The target was a CspA-family cold shock protein from Actinomycetota: MPSGRVKWFSLEKGFGFISNDEGEDVYLAAAALPEGVATVKPGTKLEFSIADGRRGPQALSVSIVEAPPTMSTGSRGKNDDLAAMIEDTIKILDRYSNSLRSGRATSADAERLAKVLRGIASQVDGN

The starting design was a 91-residue helical minibinder: SYYYEFFRQFINMSNEELIKEVLSVIEGYYNQEGDDEGAEEAREAARNPEKLKELGRKLLEKLKRKLEEDPDDEDAQYFYAKLMMLLIFLQ

Folding the sequences together gives this model.
């Protein structure tokens, strides 16, 4: 069953698009939404079948599989997120350090580490 | 939580993939808001990473102002968090 996340949906226009991991974006008409559902939020995970049309793929038989992620779901969510990011960063640092010692570190490894460090710094600083 | 989910998603992406995500976020936001001109401007910049990053920074400021006026705007929260992390990764 194809699945993807809502890229955007306009209640005013009556349609949107789904990001498809394996192909072109998929057209989502309001009429294809489950009964009683007028709109969907960006980031919502959907399952659907695809019909090919002259304008490209279109979603049919749509069901909602996951709600979108939220900014905050509790008072401790931000600290837990930062701790998880830090734990992931420690693993990446450890692996990169080992790669340097073994002479196997690549420029791609260095770029990935730099991105991770920038991400952590921004979350610690509250940017 | 948005920031950790996007952090995990983006750490394995190349700069080329991240730029495509910037285009997708900008285009998606403007299409959802019914701003056809903004969406078209983003598409026209599809092969210009520096222009896309500039457009992204402008949208980020717009979203920041929207969230100052309505902190509970869930759509603005989503687009802001995603775009912020993408631009941080592309510095």
């Amino acid at each position: 069953m194809p699945s993807g996340r809502v890229k955007w949906f306009s209640l005013e226009k009556g349609f949107g698009f789904i990001s498809n991991d394996e192909g072109e974006d998929v057209y989502l008409a309001a009429a294809a939404l489950p009964e009683g559902v007028a709109t969907v939020k960006p980031g919502t995970k959907l399952e659907f079948s695809i019909a090919d049309g002259r304008r490209g793929p279109q979603a049919l038989s749509v069901s909602i599989v996951e709600a979108p992620p939220t900014m905050s779901t509790g008072s401790r969510g931000k600290n837990d997120d930062l701790a998880a990011m830090i734990e992931d960063t420690i693993k990446i640092l450890d692996r990169y350090s080992n790669s340097l010692r073994s002479g196997r570190a690549t420029s791609a490894d260095a770029e990935r580490l730099a991105k991770v460090l920038r991400g952590i710094a921004s979350q610690v600083d509250g940017n | 939580s948005y920031y950790y989910e996007f952090f995990r998603q983006f750490i394995n992406m190349s700069n080329e993939e991240l730029i495509k995500e910037v285009l997708s976020v900008i285009e998606g936001y403007y299409n959802q808001e019914g701003d056809d001109e903004g969406a078209e401007e983003a598409r026209e910049a599809a092969r210009n990473p520096e222009k896309l990053k500039e457009l992204g920074r402008k949208l980020l400021e717009k979203l920041k102002r929207k969230l100052e006026e309505d902190p509970d705007d869930e759509d603005a929260q989503y687009f802001y968090a995603k775009l912020m992390m993408l631009l941080i990764f592309l510095q």

The site spanned two kinds of target surface. Helices presented Asp81, Met85, Asp88 and the stretch from Arg112 to Gln123, while strands and loops presented Trp8, Phe9, Lys41, Pro42 and Pro69 to Met71. All structures and binding outcomes were computed, not measured. Each round made replacements in the binder, starting from the best design so far, and only improvements were carried forward.

In round 1, with Asn12Asp and Met84Leu in place, the binder roughly matched the starting design in predicted binding. Asp12 turned a hydrogen bond with target Arg112 into a salt bridge, while Leu84 lost a marginal contact with target Asn127. The new charge pair brought no evident net gain.

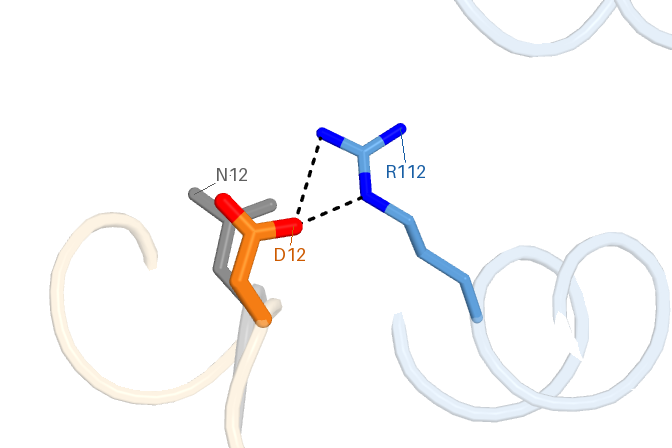
Asn12Asp beside target Arg112, with the old side chain gray, the new one orange and target residues blue. Here and below, any dashes link polar atoms that lie close in one sampled model; the discussion ignores those that don't recur across predictions.

In round 2, Phe7Trp, Gly34Asp and Gln91Gly were together favorable for predicted binding and were kept. In the first helix, Trp7 still lay against target Met85, Val116 and Ile120, but also reached Gly119 and hydrogen-bonded to Asp88. An indole suits such a patch, offering both nonpolar surface and an NH donor. Loop residue Asp34 hydrogen-bonded to target Ser10, despite the like charge of nearby Glu12, and Gly91 largely withdrew from target Arg118. Their separate contributions were unresolved.

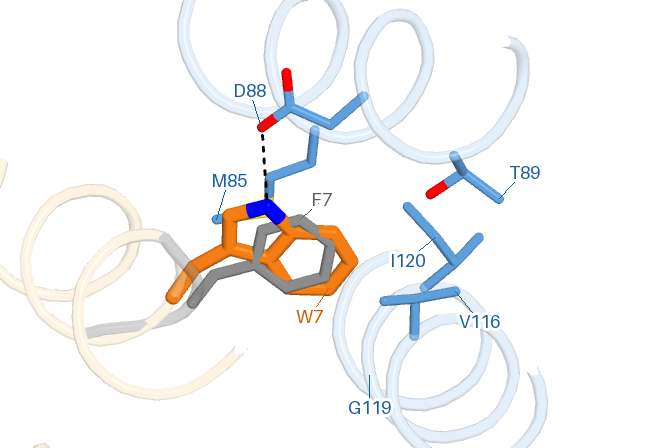
Phe7Trp among target Met85, Asp88, Val116, Gly119 and Ile120.

The Glu74Arg and Phe89Glu mutant of round 3 was expected to bind less avidly than the best design so far. In the last helix, Arg74 lost a salt bridge to target Lys41. Glu89 added a hydrogen bond to the target's Gly119 backbone, but binder Trp7 lost its bond to target Asp88.

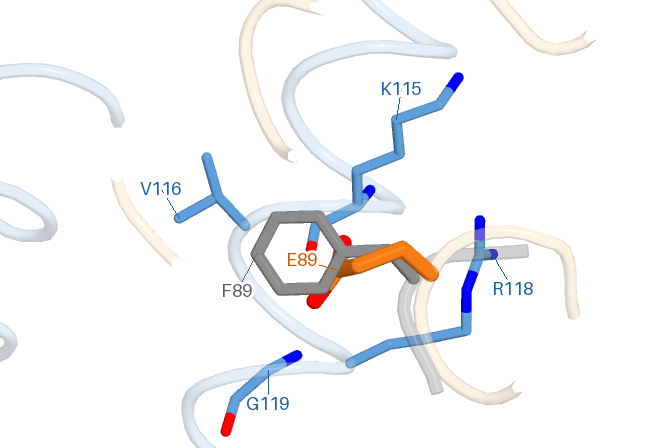
Phe89Glu beside target Lys115, Arg118 and Gly119.

Round 4's Tyr4Arg, Trp7Gln and Ser14Trp variant was predicted to bind worse. Arg4 formed a salt bridge with target Asp88, and Trp14 reached target Ala108. The smaller, polar Gln7 only grazed the hydrophobic patch that tryptophan had covered, which probably outweighed those gains.

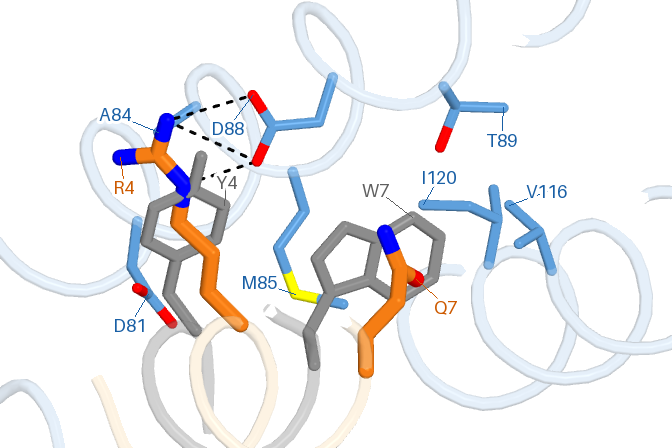
Trp7Gln and Tyr4Arg near target Asp81, Met85, Asp88 and Val116.

Modelled binding after Tyr2Met, Asn31Glu and Lys82Glu in round 5 was weaker. Met2 preserved the contacts with target Pro69 to Met71, Glu31 gained a salt bridge to target Lys13, and position 82 had no stable contact either way. Binder Ile11 and Asp34 lost some packing, but the contacts offered no clear explanation.

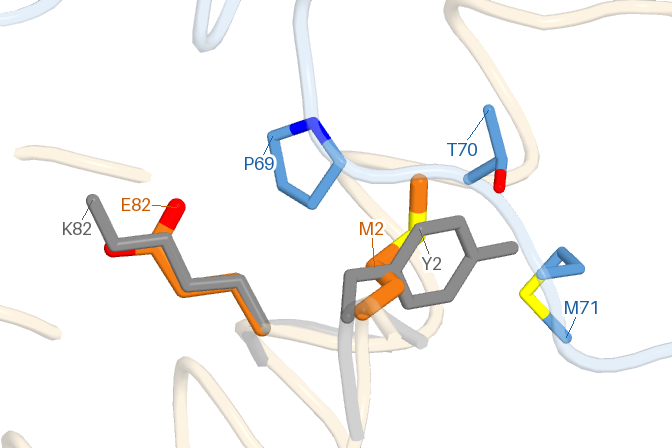
Tyr2Met and Lys82Glu, with target Pro69, Thr70 and Met71.

With Ile88Glu and Leu90Phe in place in round 6, the binder was predicted to roughly equal the best design so far, and neither was kept. Glu88 stayed against target Ser122 but gave up packing and a backbone hydrogen bond with Arg118, suggesting that these were dispensable. Position 90 remained peripheral.

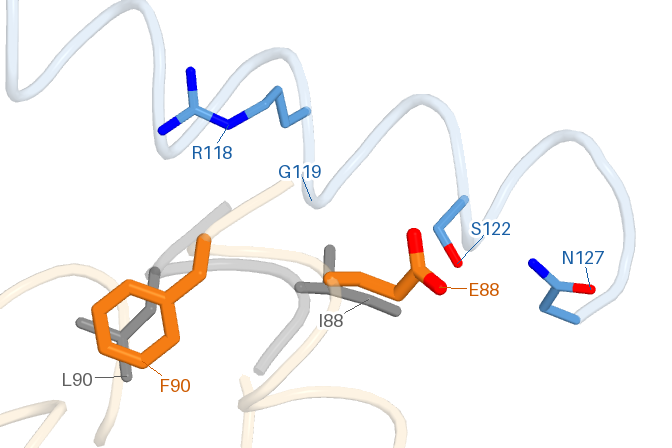
Ile88Glu and Leu90Phe near target Arg118 and Ser122.

In round 7, Gln32His with Gly91Asn was unfavorable for computed binding. In the second helix, His32 kept the hydrogen bond to the target's Phe9 backbone but no longer packed against that residue, perhaps because a rigid ring fitted less well. Asn91, like glycine, only brushed target Arg118.

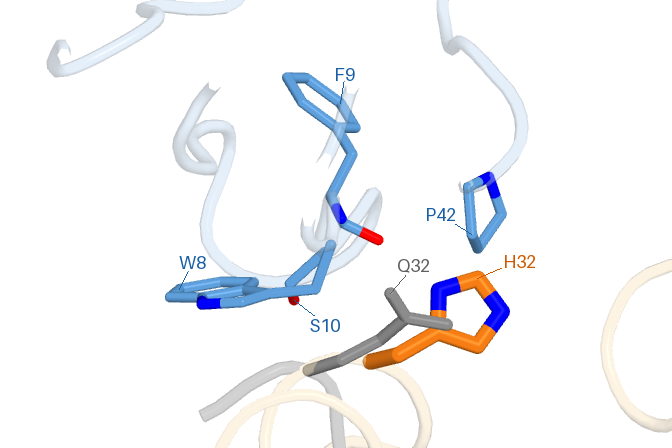
Gln32His beside target Trp8, Phe9 and Pro42.

The Asn15Trp and Asp75Tyr mutant of round 8 was expected to bind less tightly. Trp15 lost the hydrogen bond to target Lys115, and Tyr75 lay against target Lys41 and Pro42 without aspartate's salt bridge. Aromatic bulk seemed a poor substitute for polar partners to these lysines.

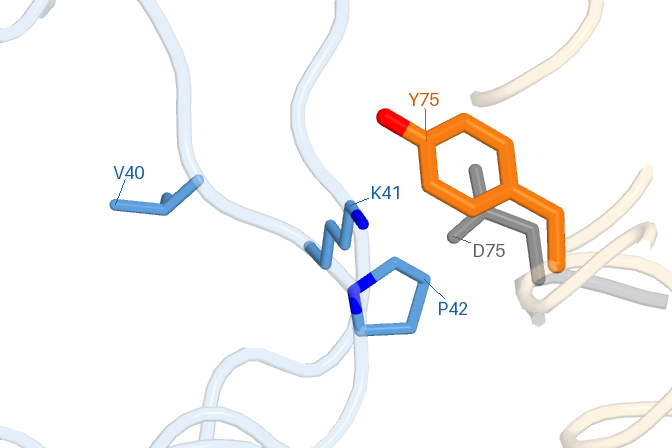
Asp75Tyr beside target Lys41 and Pro42.

Round 9's Gln9Lys and Met84Lys variant was predicted to bind better and became the best design so far. Where methionine had only skimmed target Gln123, Lys84 lay against the target's terminal Asn127 and hydrogen-bonded to its backbone. A long, positive side chain plausibly suited this polar chain end. Lys9 gained only a glancing contact with target Asp21, though a contribution could not be excluded.

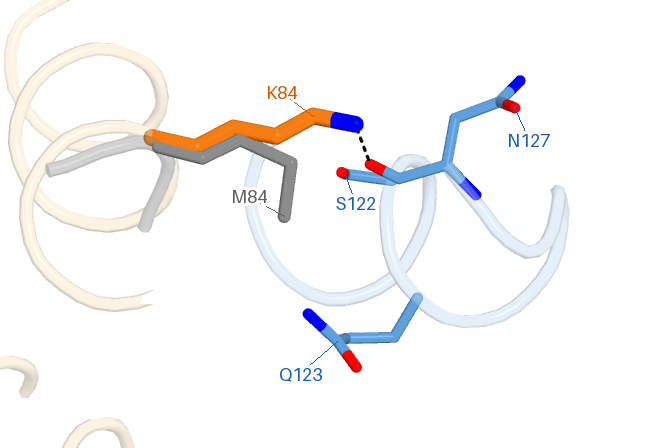
Met84Lys near target Ser122, Gln123 and Asn127.

With Asn31Val and Ile88His in place in round 10, the modelled binder underperformed the best design so far. Val31 still met target Trp8 and added Lys13, while His88 traded packing against target Arg118 for a hydrogen bond to the Asn127 backbone. Binder Asp34 lost its bond to target Ser10, one possible cause.

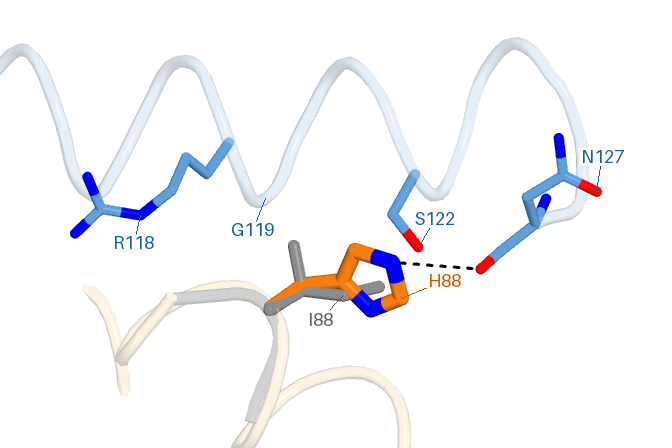
Ile88His near target Arg118, Ser122 and Asn127.

In round 11, Ser1Glu, Glu5Arg and Phe89Tyr were jointly unfavorable for predicted binding. Glu1 lost the hydrogen bond to target Asp81, and the binder's new Arg5 faced the target's Arg5 where a salt bridge had been. Like charges probably cost more than the new pairing with target Glu66 returned. Tyr89 also lost contact with target Gly119.

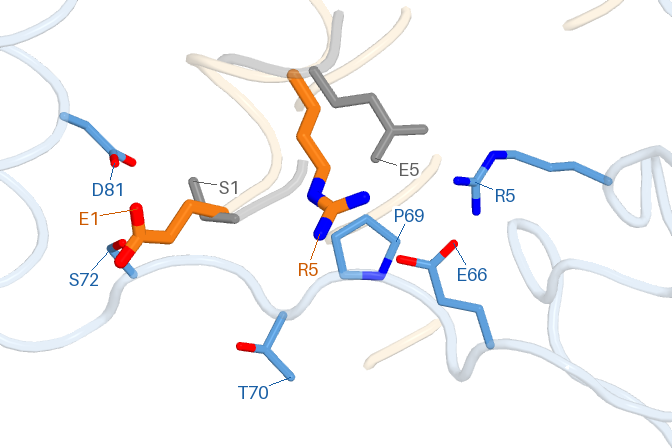
Ser1Glu and Glu5Arg near target Arg5, Glu66, Pro69 and Asp81.

The Gln32Asn and Ile88Gly mutant of round 12 was expected to bind more avidly and was carried forward. The shorter Asn32 amide kept the hydrogen bond to the target's Phe9 backbone and nestled against Trp8 and Pro42. Gly88 gave up most contact with target Arg118 and Ser122, while binder Tyr3 shifted from target Met71 to Lys78 and Asp81. The gain may therefore have reflected a broader resettling of the interface.

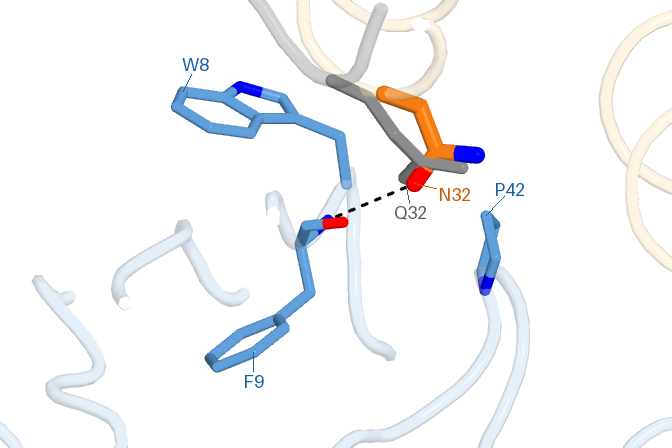
Gln32Asn beside target Trp8, Phe9 and Pro42.

Round 13's Asn32Leu and Lys84His variant was predicted to bind worse. Leu32, with no side-chain amide, lost the hydrogen bond to target Phe9. His84 still engaged the target's chain end but lacked the salt bridge that lysine had by then formed with Asp125. Either polar loss could have mattered.

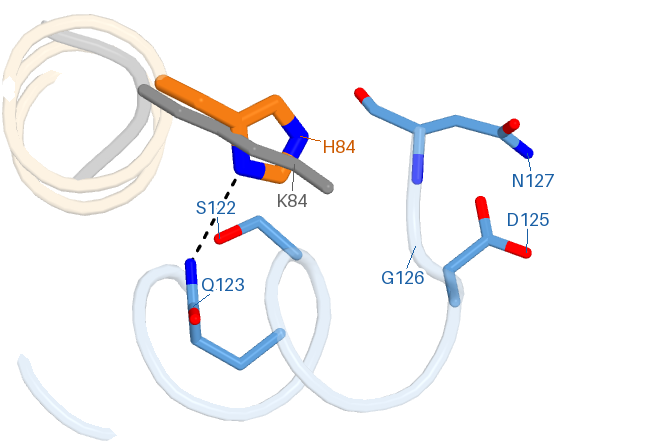
Lys84His near target Ser122, Gln123, Asp125 and Asn127.

Computed binding after Ser1Asn and Asp75Tyr in round 14 was far weaker. Asn1 exchanged the hydrogen bond to target Asp81 for one to the Gly74 backbone. Tyr75 again forfeited the salt bridge to target Lys41, although binder Glu74 picked one up. This second setback suggested a preference for Asp75, though tyrosine was never tried alone.

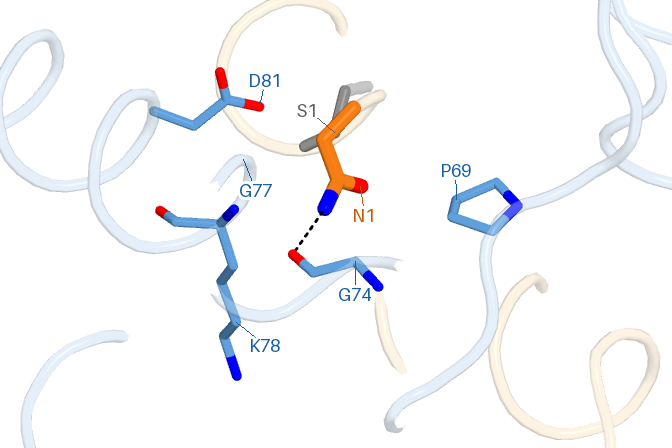
Ser1Asn near target Pro69, Gly74, Gly77 and Asp81.

With Trp7Phe, Glu74Ala and Gly88Ile in place in round 15, the binder was predicted to fall short of the best design so far. Phe7 lost the hydrogen bond to target Asp88 and packing against Gly119 and Ile120, and the short Ala74 largely left target Lys41, Pro68 and Thr70. Ile88 recovered its contacts with target Arg118 and Ser122, evidently without compensating.

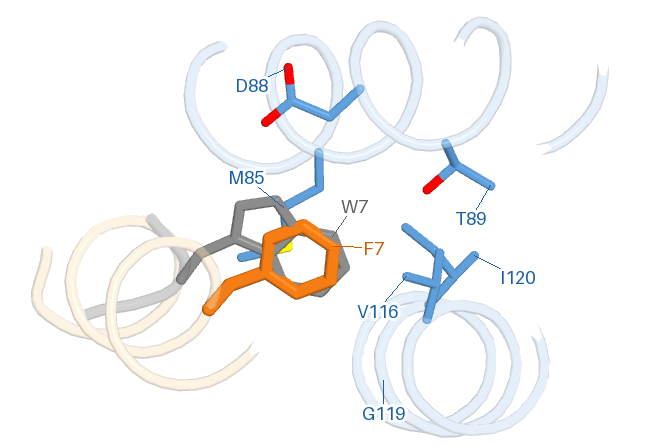
Trp7Phe among target Met85, Asp88, Val116, Gly119 and Ile120.

In round 16, Glu74Asp with Met85Tyr was strongly unfavorable for modelled binding. Asp74 kept the charge but scarcely reached target Lys41 and Thr70, suggesting that length mattered. Binder Tyr85 met target Met85 and Gln123 just as methionine had, so the contacts did not fully explain so large a drop.

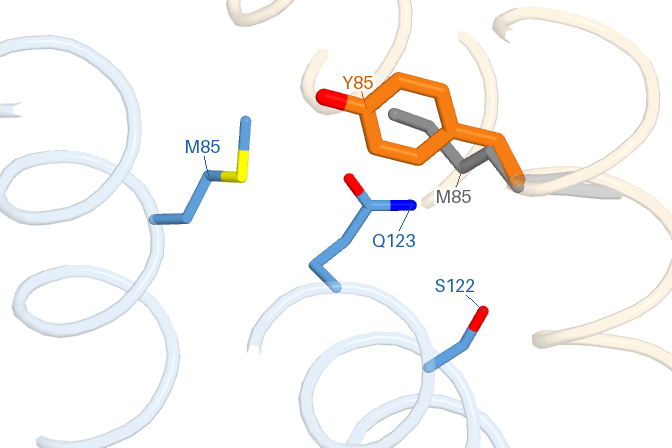
Binder Met85Tyr beside target Met85, Ser122 and Gln123.

The Asn31Glu and Met85Phe mutant of round 17 was expected to bind less avidly. Glu31 again paired with target Lys13 without net benefit. Phe85 kept methionine's partners, but binder Trp7 lost contact with target Gly119, hinting that a ring at position 85 disturbed nearby packing.

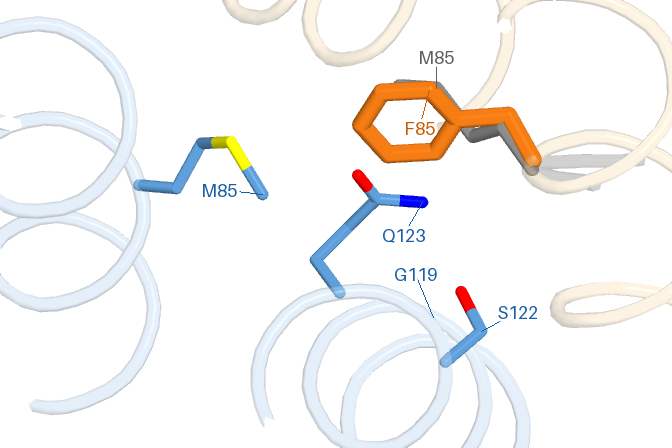
Binder Met85Phe near target Met85, Gly119 and Gln123.

Round 18's Glu5Pro, Asp34Gly and Lys64Asn variant was predicted to bind worse. Pro5 lost the salt bridge to target Arg5 and may have strained the first helix. Gly34 lost the hydrogen bond to target Ser10 and packing against Glu12, while position 64 remained marginal.

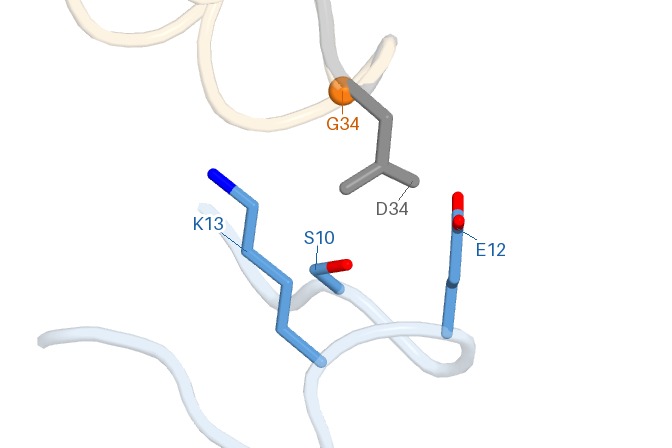
Asp34Gly near target Ser10, Glu12 and Lys13.

The best design overall came from round 12 and was predicted to bind far better than the start. It carried Phe7Trp, Gln9Lys, Gln32Asn, Gly34Asp, Met84Lys, Ile88Gly and Gln91Gly: SYYYEFWRKFINMSNEELIKEVLSVIEGYYNNEDDDEGAEEAREAARNPEKLKELGRKLLEKLKRKLEEDPDDEDAQYFYAKLKMLLGFLG

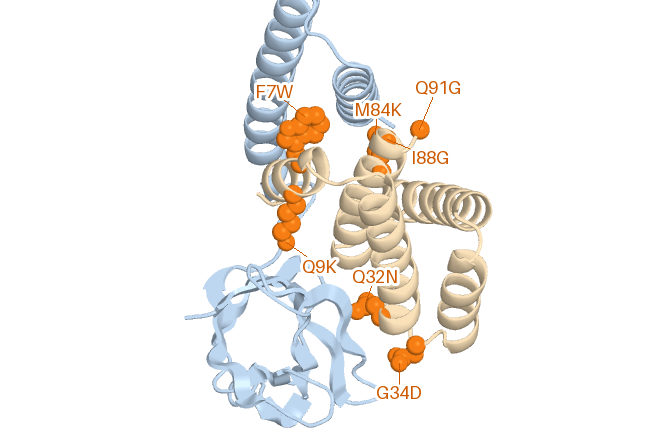
The final complex, with the target pale blue, the binder pale orange and side chains that differ from the start as orange spheres.

Because replacements always came in groups, preferences at single positions remained inferences. On the target's helices, the predictions favored tryptophan at binder position 7, covering target Met85, Val116 and Ile120 while hydrogen-bonding to Asp88. They also favored lysine at 84 for the target's chain end, flexible methionine at 85 and phenylalanine at 89, while position 88 needed no side chain. On the strands and loops, they favored a short amide at 32 for the target's Phe9 backbone, aspartate at 34 for target Ser10, glutamate at 5 for target Arg5, and binder Glu74 and Asp75 beside target Lys41.

The predictions disfavored designs that shrank position 7 or 74, put aromatic rings at 75 or 85, broke the bond between binder Ser1 and target Asp81, or set positive charge opposite target Arg5 or Lys41. An added salt bridge was often not enough, and the favored designs combined close packing with well-placed hydrogen bonds.